Interface substitutions in an antibody Fv designed against a putative endonuclease

The target is a putative endonuclease from Hymenobacteraceae, possibly a single domain of it, with the sequence: MASHNYFVYITTNPKRTTLYTGVTNDLPRRLKEHFLNSGNPASFAGKYFCYNLIYYERHTHVEHAIVREKEIKKWNRSKKEELINSFNPFWKFLNLEVEDE

The starting design is an antibody Fv: VH: EVQLVQSGAEVKKPGASVKVSCKASGYSFTDDYMYWVRQAPGQGLEWIGEIDLLVGYLNFNEKFKSRATLTVDTSTSTAYLELSSLRSEDTAVYYCARGFFGEYWGQGTLVTVSS VL: DIQMTQSPSSLSASVGDRVTITCKASQNVYSRLAWFQQKPGKAPKGLIYSASYLQSGVPSRFSGSGSGTDFTLTISSLQPEDFATYYCQQNYGDENTFGQGTKVEIK

The two are predicted to dock like this:
């Protein structure tokens, strides 16, 4: 396994009011995990319904992805919106684009 | 490219219901967000409600919540707004819009409610 | 719900004028604001999304600015086709809401 794909991503609820920042080496599987937790109000994903992908970025090194994820988590909403707007200006849910059909 | 074509004008009596259709050309609704707006004669725009078919989300302006129904028929790529218990103040042009920021609009459907 | 207040409600201007329309939200809507143009008898047309981004095909004389509660639509040099009514809309709150509109008329 010569190369690695690490993703820093942002998901949201259907109304797009709550933002969740995460990091993973398998974005499609991680999104499926978030979705499966959405029916359980006791789980963090279920409580906030944050399973709709609106932003992602790829990193080849895990340590860069972790630092980036921590950086984004510290941002206020306005700065997170600037990032999302530059990448996904229509705020479309991107789950199907990253999943294998 | 997306085009939205709405059903024709309707004349209704108070207490009746109306069902306005909005047909999208070319593409599936399975990953689309839509909302509905109305505009009374000489008045501004009023948001009625929204539907996000991909995630199964519905939300309404509280003013219409008890009387409005939003549905989609994916086999015909057609969205519907049904408004029941019509009153004269429901006389308006009704629009469908596609996209979270209203990227595409239907041509509008005039609904007239008169006794 | 979040109320949107536009100023002015109408204005008269000449071709070539710089026109500024403001929109104030009753609560923080961040950048979740759009501007629409509507001509008589026509559906609204999107101009600006996310406060400052131009919709495809919109002339560069249109610009949007602001965040939070105070937003501005600017037409840098008014053209004959720009005489219309303009609406702002927020889509951050539980319900989406429009401003009351600003009618731009020929002087």
């Amino acid at each position: 396994m010569a190369s690695h794909n690490y993703f820093v991503y942002i998901t949201t609820n259907p109304k797009r009011t709550t933002l969740y920042t995460g990091v993973t080496n398998d974005l499609p599987r991680r999104l499926k995990e978030h979705f499966l937790n959405s029916g359980n109000p006791a789980s963090f994903a279920g409580k906030y319904f944050c399973y709709n992908l609106i932003y992602y970025e790829r990193h080849t090194h895990v340590e860069h992805a972790i630092v980036r994820e921590k950086e984004i988590k510290k941002w206020n909403r306005s700065k997170k919106e600037e990032l999302i707007n530059s990448f996904n200006p229509f705020w479309k849910f991107l789950n199907l684009e990253v999943e294998d059909e | 490219e997306v085009q939205l074509v709405q059903s024709g004008a309707e004349v209704k009596k108070p207490g009746a219901s109306v069902k306005v259709s909005c047909k999208a050309s070319g593409y599936s609704f399975t990953d689309d967000y839509m909302y509905w707006v109305r505009q009374a004669p000489g008045q501004g725009l009023e948001w009625i409600g929204e539907i996000d078919l991909l995630v199964g989300y519905l939300n309404f302006n509280e003013k219409f919540k008890s009387r409005a129904t939003l549905t989609v028929d994916t086999s015909t790529s057609t969205a519907y707004l049904e408004l029941s218990s019509l009153r004269s103040e429901d006389t308006a042009v009704y629009y469908c819009a596609r996209g979270f920021f209203g990227e595409y609009w239907g041509q509008g459907t005039l609904v007239t409610v008169s006794s | 719900d979040i109320q949107m207040t536009q100023s002015p409600s109408s204005l008269s201007a000449s071709v070539g004028d710089r026109v500024t329309i403001t929109c104030k939200a009753s609560q923080n809507v961040y950048s979740r604001l759009a501007w629409f143009q509507q001509k008589p008898g026509k559906a609204p047309k999107g101009l600006i999304y996310s406060a400052s981004y131009l919709q495809s095909g919109v002339p560069s004389r249109f610009s949007g600015s602001g965040s939070g509660t105070d937003f501005t639509l600017t037409i840098s040099s008014l053209q004959p086709e720009d005489f219309a009514t303009y609406y702002c809309q927020q889509n951050y709150g539980d319900e989406n809401t429009f401003g009351q509109g600003t009618k731009v008329e020929i002087k």

The site comprises a basic loop (Pro14, Lys15, Arg16), a largely aromatic loop (Pro89, Phe90, Trp91, Phe93) and a polar helical face (Arg77, Glu81, Asn85). Numbering is sequential along each chain; binder residues are marked heavy or light, and all others belong to the target. Every structure and judgement of binding here comes from computation, and none has been measured.

1. Tryptophan is placed at light Tyr30, which rests against Arg77 and Glu81. Once it is introduced, the predicted interaction persists essentially unaltered. The larger ring also reaches Ser78, apparently to little benefit, and the starting design is kept.

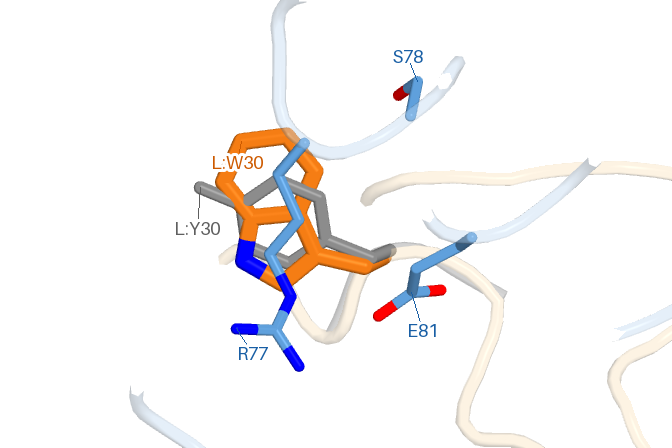
Tryptophan in place of light Tyr30 beside Arg77, Ser78 and Glu81, with the old side chain gray, the new orange and target residues blue. These views use one predicted model apiece and draw its polar contacts as dashes; the text follows the consensus of the predictions, so the two can differ.

2. Histidine replaces light Tyr53, which lies against Asn85, and glutamate replaces light Asn96, which hydrogen-bonds to Lys15. Introducing the pair is expected to lower binding sharply. The complex cannot be modelled reliably, so contacts offer no explanation, and neither substitution is kept.

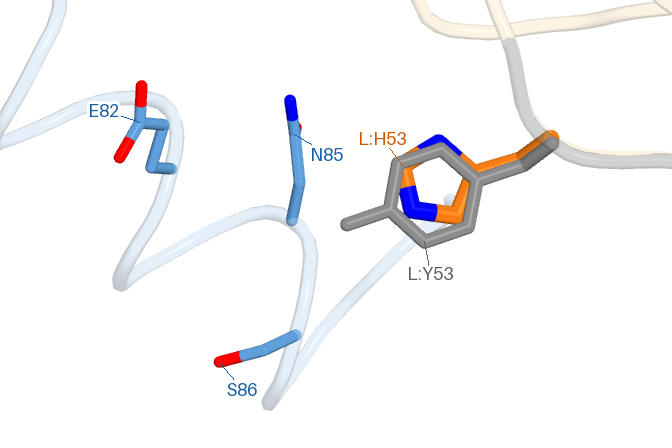
Histidine in place of light Tyr53, with Glu82, Asn85 and Ser86.

3. Serine replaces heavy Asp31, which grazes Leu96, and methionine replaces heavy Glu103, which lies against Phe90. The modelling reads as a probable large gain in affinity. Both new residues contact those partners only faintly; light Tyr53 gains a hydrogen bond to the Asn85 backbone, and light Gly93 loses its bond to Lys15. Removing carboxylates from beside nonpolar residues may lower the cost of shedding water, though neither substitution can be credited alone. This becomes the best design so far.

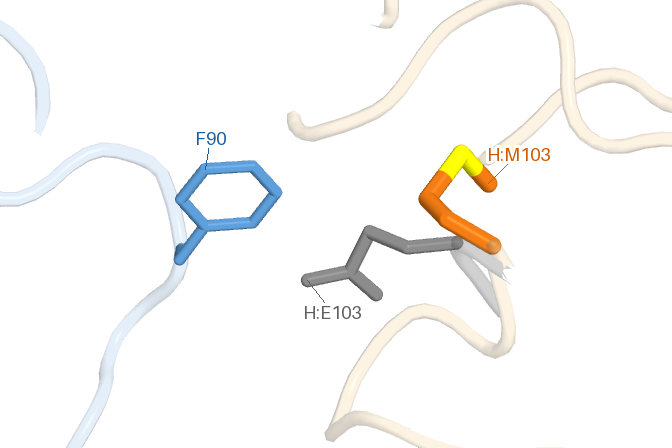
Methionine in place of heavy Glu103, with Phe90.

4. Glutamate replaces heavy Asp52, which forms a salt bridge with Arg16 and touches Phe93. Modelled with the target, this variant seems no different as a binder. Both contacts survive, suggesting room for either acid, and the substitution is not adopted.

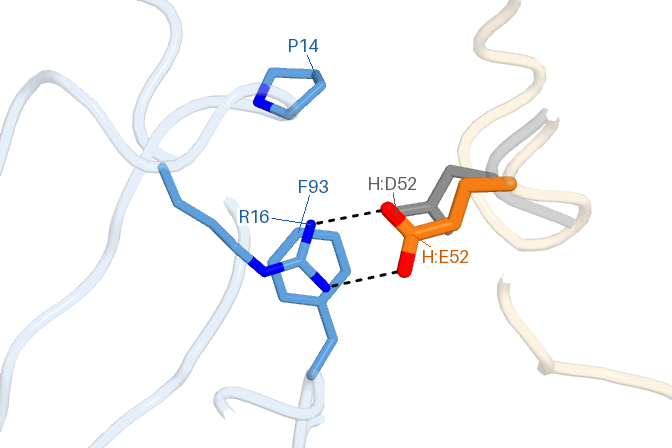
Glutamate in place of heavy Asp52, with Pro14, Arg16 and Phe93.

5. Isoleucine replaces heavy Val55, which nestles against Pro14, Tyr51 and Phe93. Asparagine replaces light Arg32, which hydrogen-bonds to the backbone of Lys15 and Arg16 and touches Trp91, close to the like-charged Arg77. The computation predicts much weaker binding, and the pair is dropped. No dependable complex emerges; asparagine may be too short to reach the loop backbone, but crowding by isoleucine is also possible.

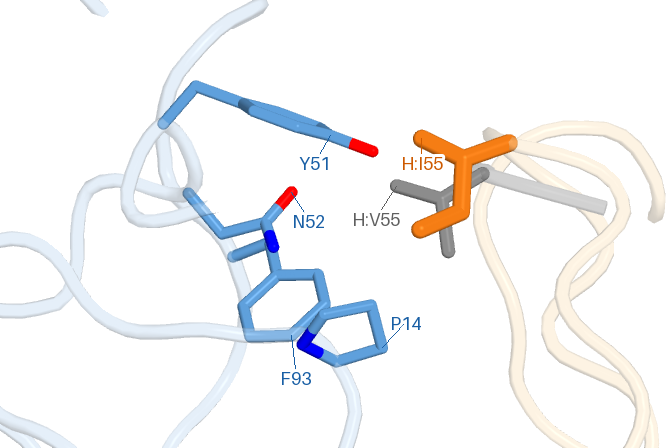
Isoleucine in place of heavy Val55, with Pro14, Tyr51, Asn52 and Phe93.

6. Tyrosine replaces heavy Leu54, which contacts Phe93 and Leu96, and alanine replaces light Ser31, which hydrogen-bonds to Glu81 and Asn85. Once both are introduced, the predicted interaction weakens greatly. The tyrosine adds contact with Asn95, but the alanine only brushes Glu81, and heavy Phe101 and light Tyr49 leave Phe90. Losing the serine's bonds to the helix plausibly contributes, and neither substitution is kept.

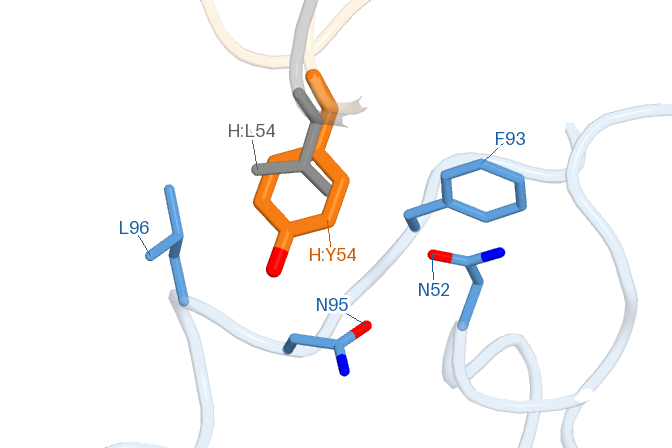
Tyrosine in place of heavy Leu54, with Phe93, Asn95 and Leu96.

7. This design has arginine in place of heavy Tyr57, which covers Pro14, and phenylalanine in place of light Tyr49, a framework residue against Pro89 and Phe90. Introducing them is expected to lower binding substantially, so both are discarded. The new residues keep those partners, but heavy Asp52 loses Phe93 and heavy Leu54 loses Leu96. Added positive charge beside the basic loop may be unfavorable, although it is not tested alone.

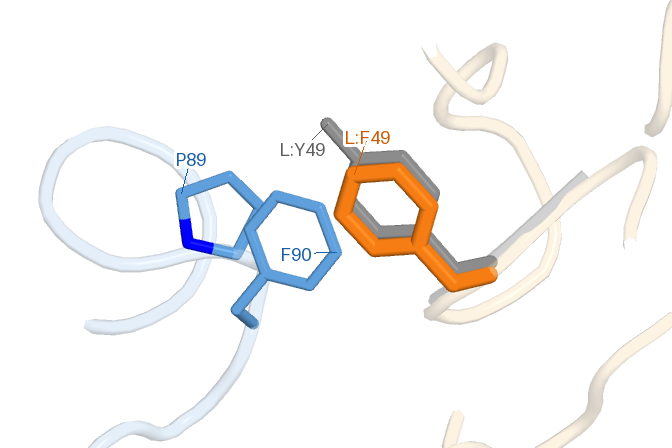
Phenylalanine in place of light Tyr49, with Pro89 and Phe90.

8. Glycine replaces heavy Ser31, which skims Leu96, and histidine replaces heavy Leu54, which meets Phe93 and Leu96. The prediction is probably no real difference in affinity. Glycine makes no lasting contact, while histidine keeps Phe93 and trades Leu96 for Asn95. Both positions appear somewhat tolerant, and design 3 remains the best design so far.

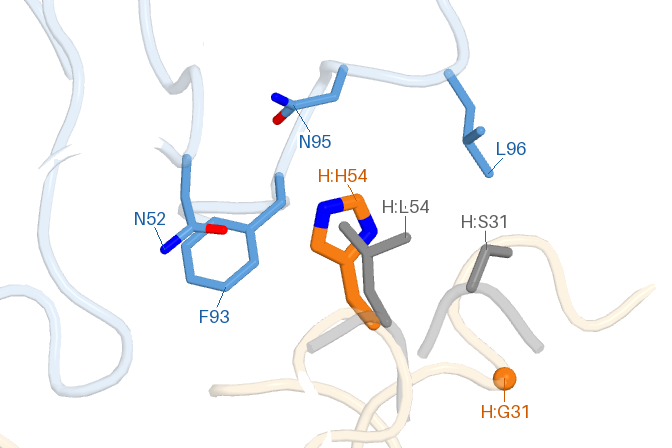
Histidine in place of heavy Leu54 and glycine in place of heavy Ser31, with Phe93, Asn95 and Leu96.

9. Isoleucine replaces light Tyr53, which lies across Asn85 and Pro89 and hydrogen-bonds to the Asn85 backbone. The modelled variant seems a weaker binder and is set aside. Isoleucine still touches Asn85 but loses the bond and Pro89. The tyrosine's reach and hydroxyl probably matter, since new contacts elsewhere, including a bond from light Ser50 to Asn85, do not compensate.

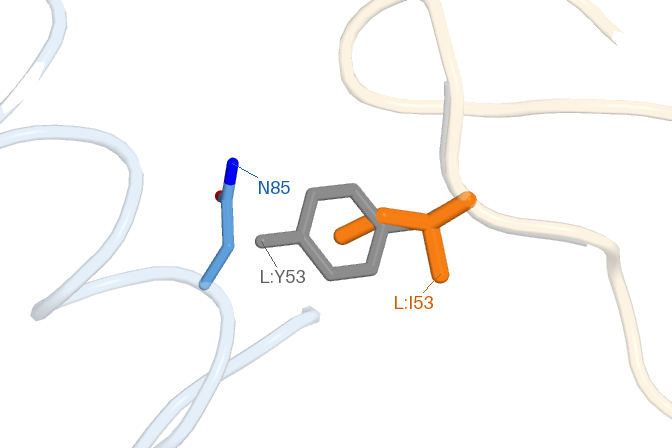
Isoleucine in place of light Tyr53 beside Asn85, with the old binder overlaid on the new pose.

10. Leucine replaces both heavy Val55, which contacts Pro14, Tyr51 and Phe93, and heavy Tyr57, which also meets Pro14. The computation predicts far weaker binding, and the pair is rejected. The binder's placement is too uncertain to assign contacts, but the surface around Pro14 may require particular shapes as well as hydrophobicity.

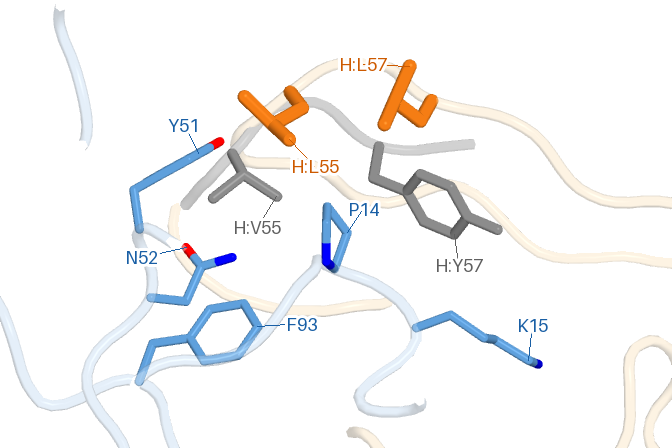
Leucines in place of heavy Val55 and heavy Tyr57, with Pro14, Lys15, Tyr51 and Phe93.

11. Glutamate replaces heavy Asn59, in marginal contact with Lys15, and isoleucine replaces light Tyr49, against Pro89 and Phe90. Once they are introduced, the predicted interaction weakens. Isoleucine keeps both partners and glutamate finds no steady one, while heavy Asp52 loses its Arg16 salt bridge and, like heavy Leu54, leaves Phe93. The added acid may unsettle this heavy-chain loop, though the cause is not isolated. Neither is kept.

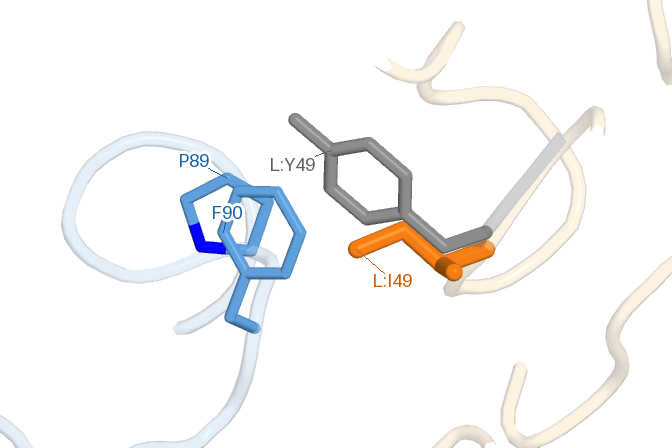
Isoleucine in place of light Tyr49, with Pro89 and Phe90.

12. Glutamate again replaces heavy Asp52, the partner of Arg16 and Phe93, now with threonine in place of light Asp94, which only brushes Lys15. Introducing both is expected to raise binding. Each position keeps its contacts, and heavy Leu54 loses Phe93, so contacts do not explain the gain. Because the glutamate alone makes little difference in design 4, the threonine or the combination is probably responsible. Both are carried forward.

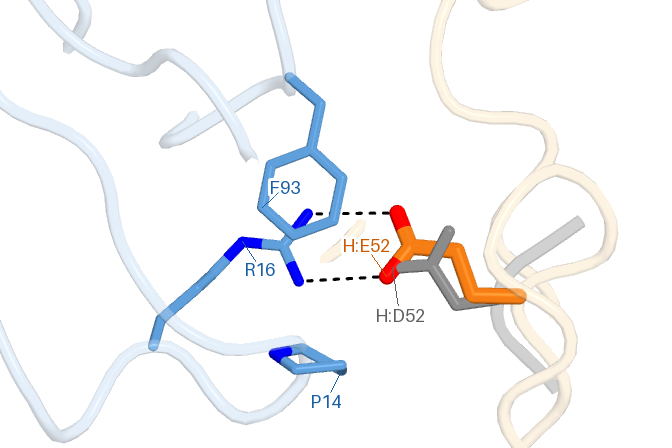
Glutamate in place of heavy Asp52, shown among Pro14, Arg16 and Phe93.

13. Alanine replaces light Tyr49, whose ring meets Pro89 and Phe90. The modelling reads as a probable gain in affinity. Alanine retains only Phe90, but heavy Met103 settles against Phe90, light Arg32 meets Trp91, and light Ser50 bonds to Asn85 as light Tyr53 loses its bond to that residue's backbone. A small side chain may let its neighbors fit better; the bulkier phenylalanine and isoleucine appear only in pairs, so give no clean comparison. This becomes the best design so far.

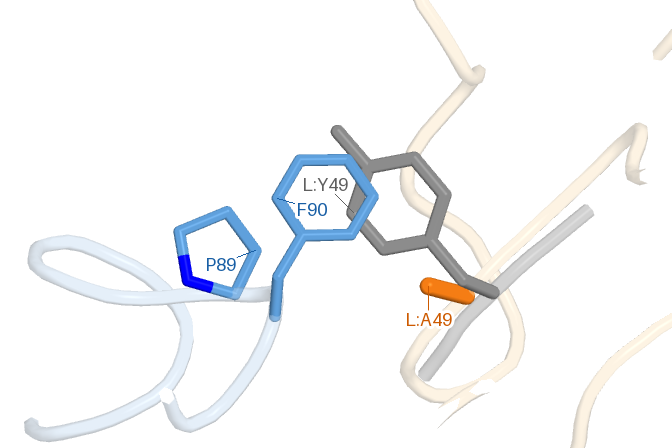
Alanine in place of light Tyr49, with Pro89 and Phe90.

14. Threonine replaces light Ser31, which bonds to Glu81 through its backbone and to Glu81 and Asn85 through its side chain. Modelled in the complex, the variant seems an equivalent binder. The same bonds form, presumably because the hydroxyl is conserved, and serine stays.

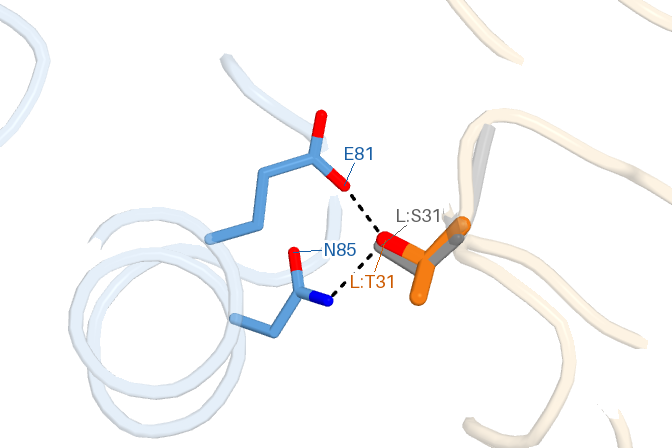
Threonine in place of light Ser31, with Glu81 and Asn85.

15. Proline replaces heavy Phe101, which lies against Phe90 and Trp91, and phenylalanine replaces light Tyr92, which touches Arg77. The computation predicts much weaker binding. Light Phe92 keeps Arg77, but proline scarcely reaches Phe90. Heavy Glu52 loses its Arg16 salt bridge, and light Arg32 exchanges its bonds to the basic loop for a salt bridge with Glu81. Losing the heavy-chain ring plausibly shifts the wider interface, and neither substitution is kept.

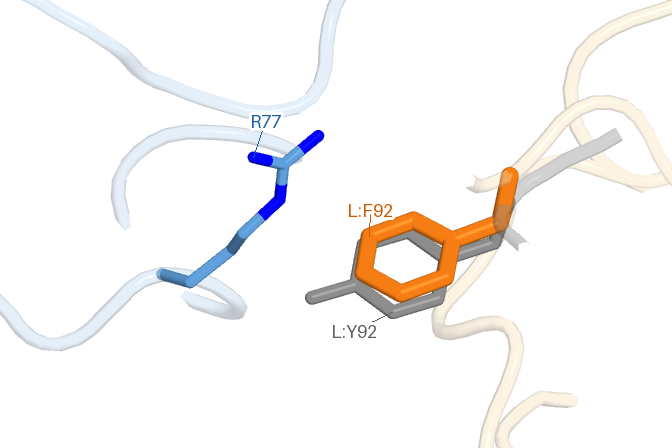
Phenylalanine in place of light Tyr92, with Arg77.

16. Phenylalanine replaces light Arg32, which holds the backbone of Lys15 and Arg16 and touches Trp91, and threonine replaces light Tyr92, against Arg77. Once both are introduced, the predicted interaction weakens greatly. Phenylalanine contacts Arg16 and Trp91 without hydrogen bonds, and threonine merely grazes Lys15. Heavy Phe100 also loses Trp91, and light Ser50 its bond to Asn85. The missing arginine bonds are a likely contributor, consistent with design 5, and the pair is dropped.

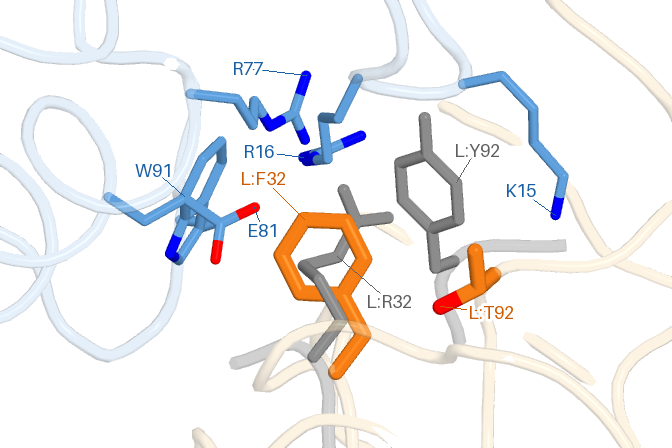
Phenylalanine in place of light Arg32 and threonine in place of light Tyr92, with Lys15, Arg16, Arg77 and Trp91.

The best design overall is design 13, predicted to bind far better than the start, with a confidently modelled interface. It carries heavy Ser31, heavy Glu52, heavy Met103, light Ala49 and light Thr94: VH: EVQLVQSGAEVKKPGASVKVSCKASGYSFTSDYMYWVRQAPGQGLEWIGEIELLVGYLNFNEKFKSRATLTVDTSTSTAYLELSSLRSEDTAVYYCARGFFGMYWGQGTLVTVSS VL: DIQMTQSPSSLSASVGDRVTITCKASQNVYSRLAWFQQKPGKAPKGLIASASYLQSGVPSRFSGSGSGTDFTLTISSLQPEDFATYYCQQNYGTENTFGQGTKVEIK

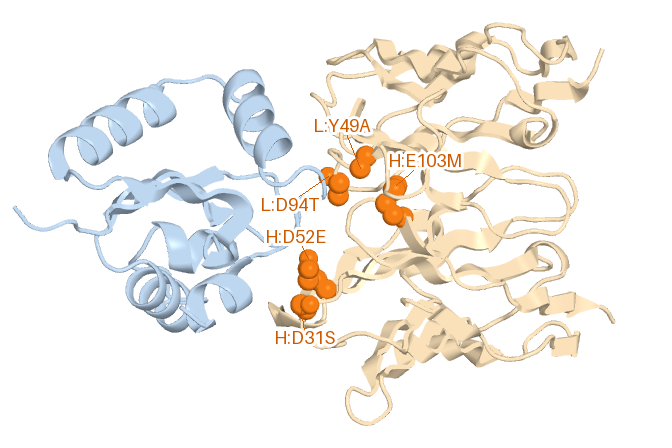
The final complex, with the target pale blue, the binder pale orange and side chains that differ from the start as orange spheres.

At the basic loop, the predictions favor acids at heavy 50 and 52 for Lys15 and Arg16, hydrogen bonds from light Arg32 and light Asn96, and heavy Val55 and heavy Tyr57 over Pro14. At the aromatic loop, they favor the rings of heavy Phe100 and heavy Phe101, a small residue at light 49 and, as a pair, uncharged residues at heavy 31 and 103. Along the helix, they favor an aromatic ring at light 30, a small hydroxyl-bearing residue at light 31 and tyrosine at light 53. Threonine at light 94 is favored alongside heavy Glu52. The predictions argue against replacing light Tyr53 and, on evidence from paired substitutions only, against removing light Arg32, the light Ser31 hydroxyl or the heavy Phe101 ring, or reshaping or adding positive charge to the contacts with Pro14.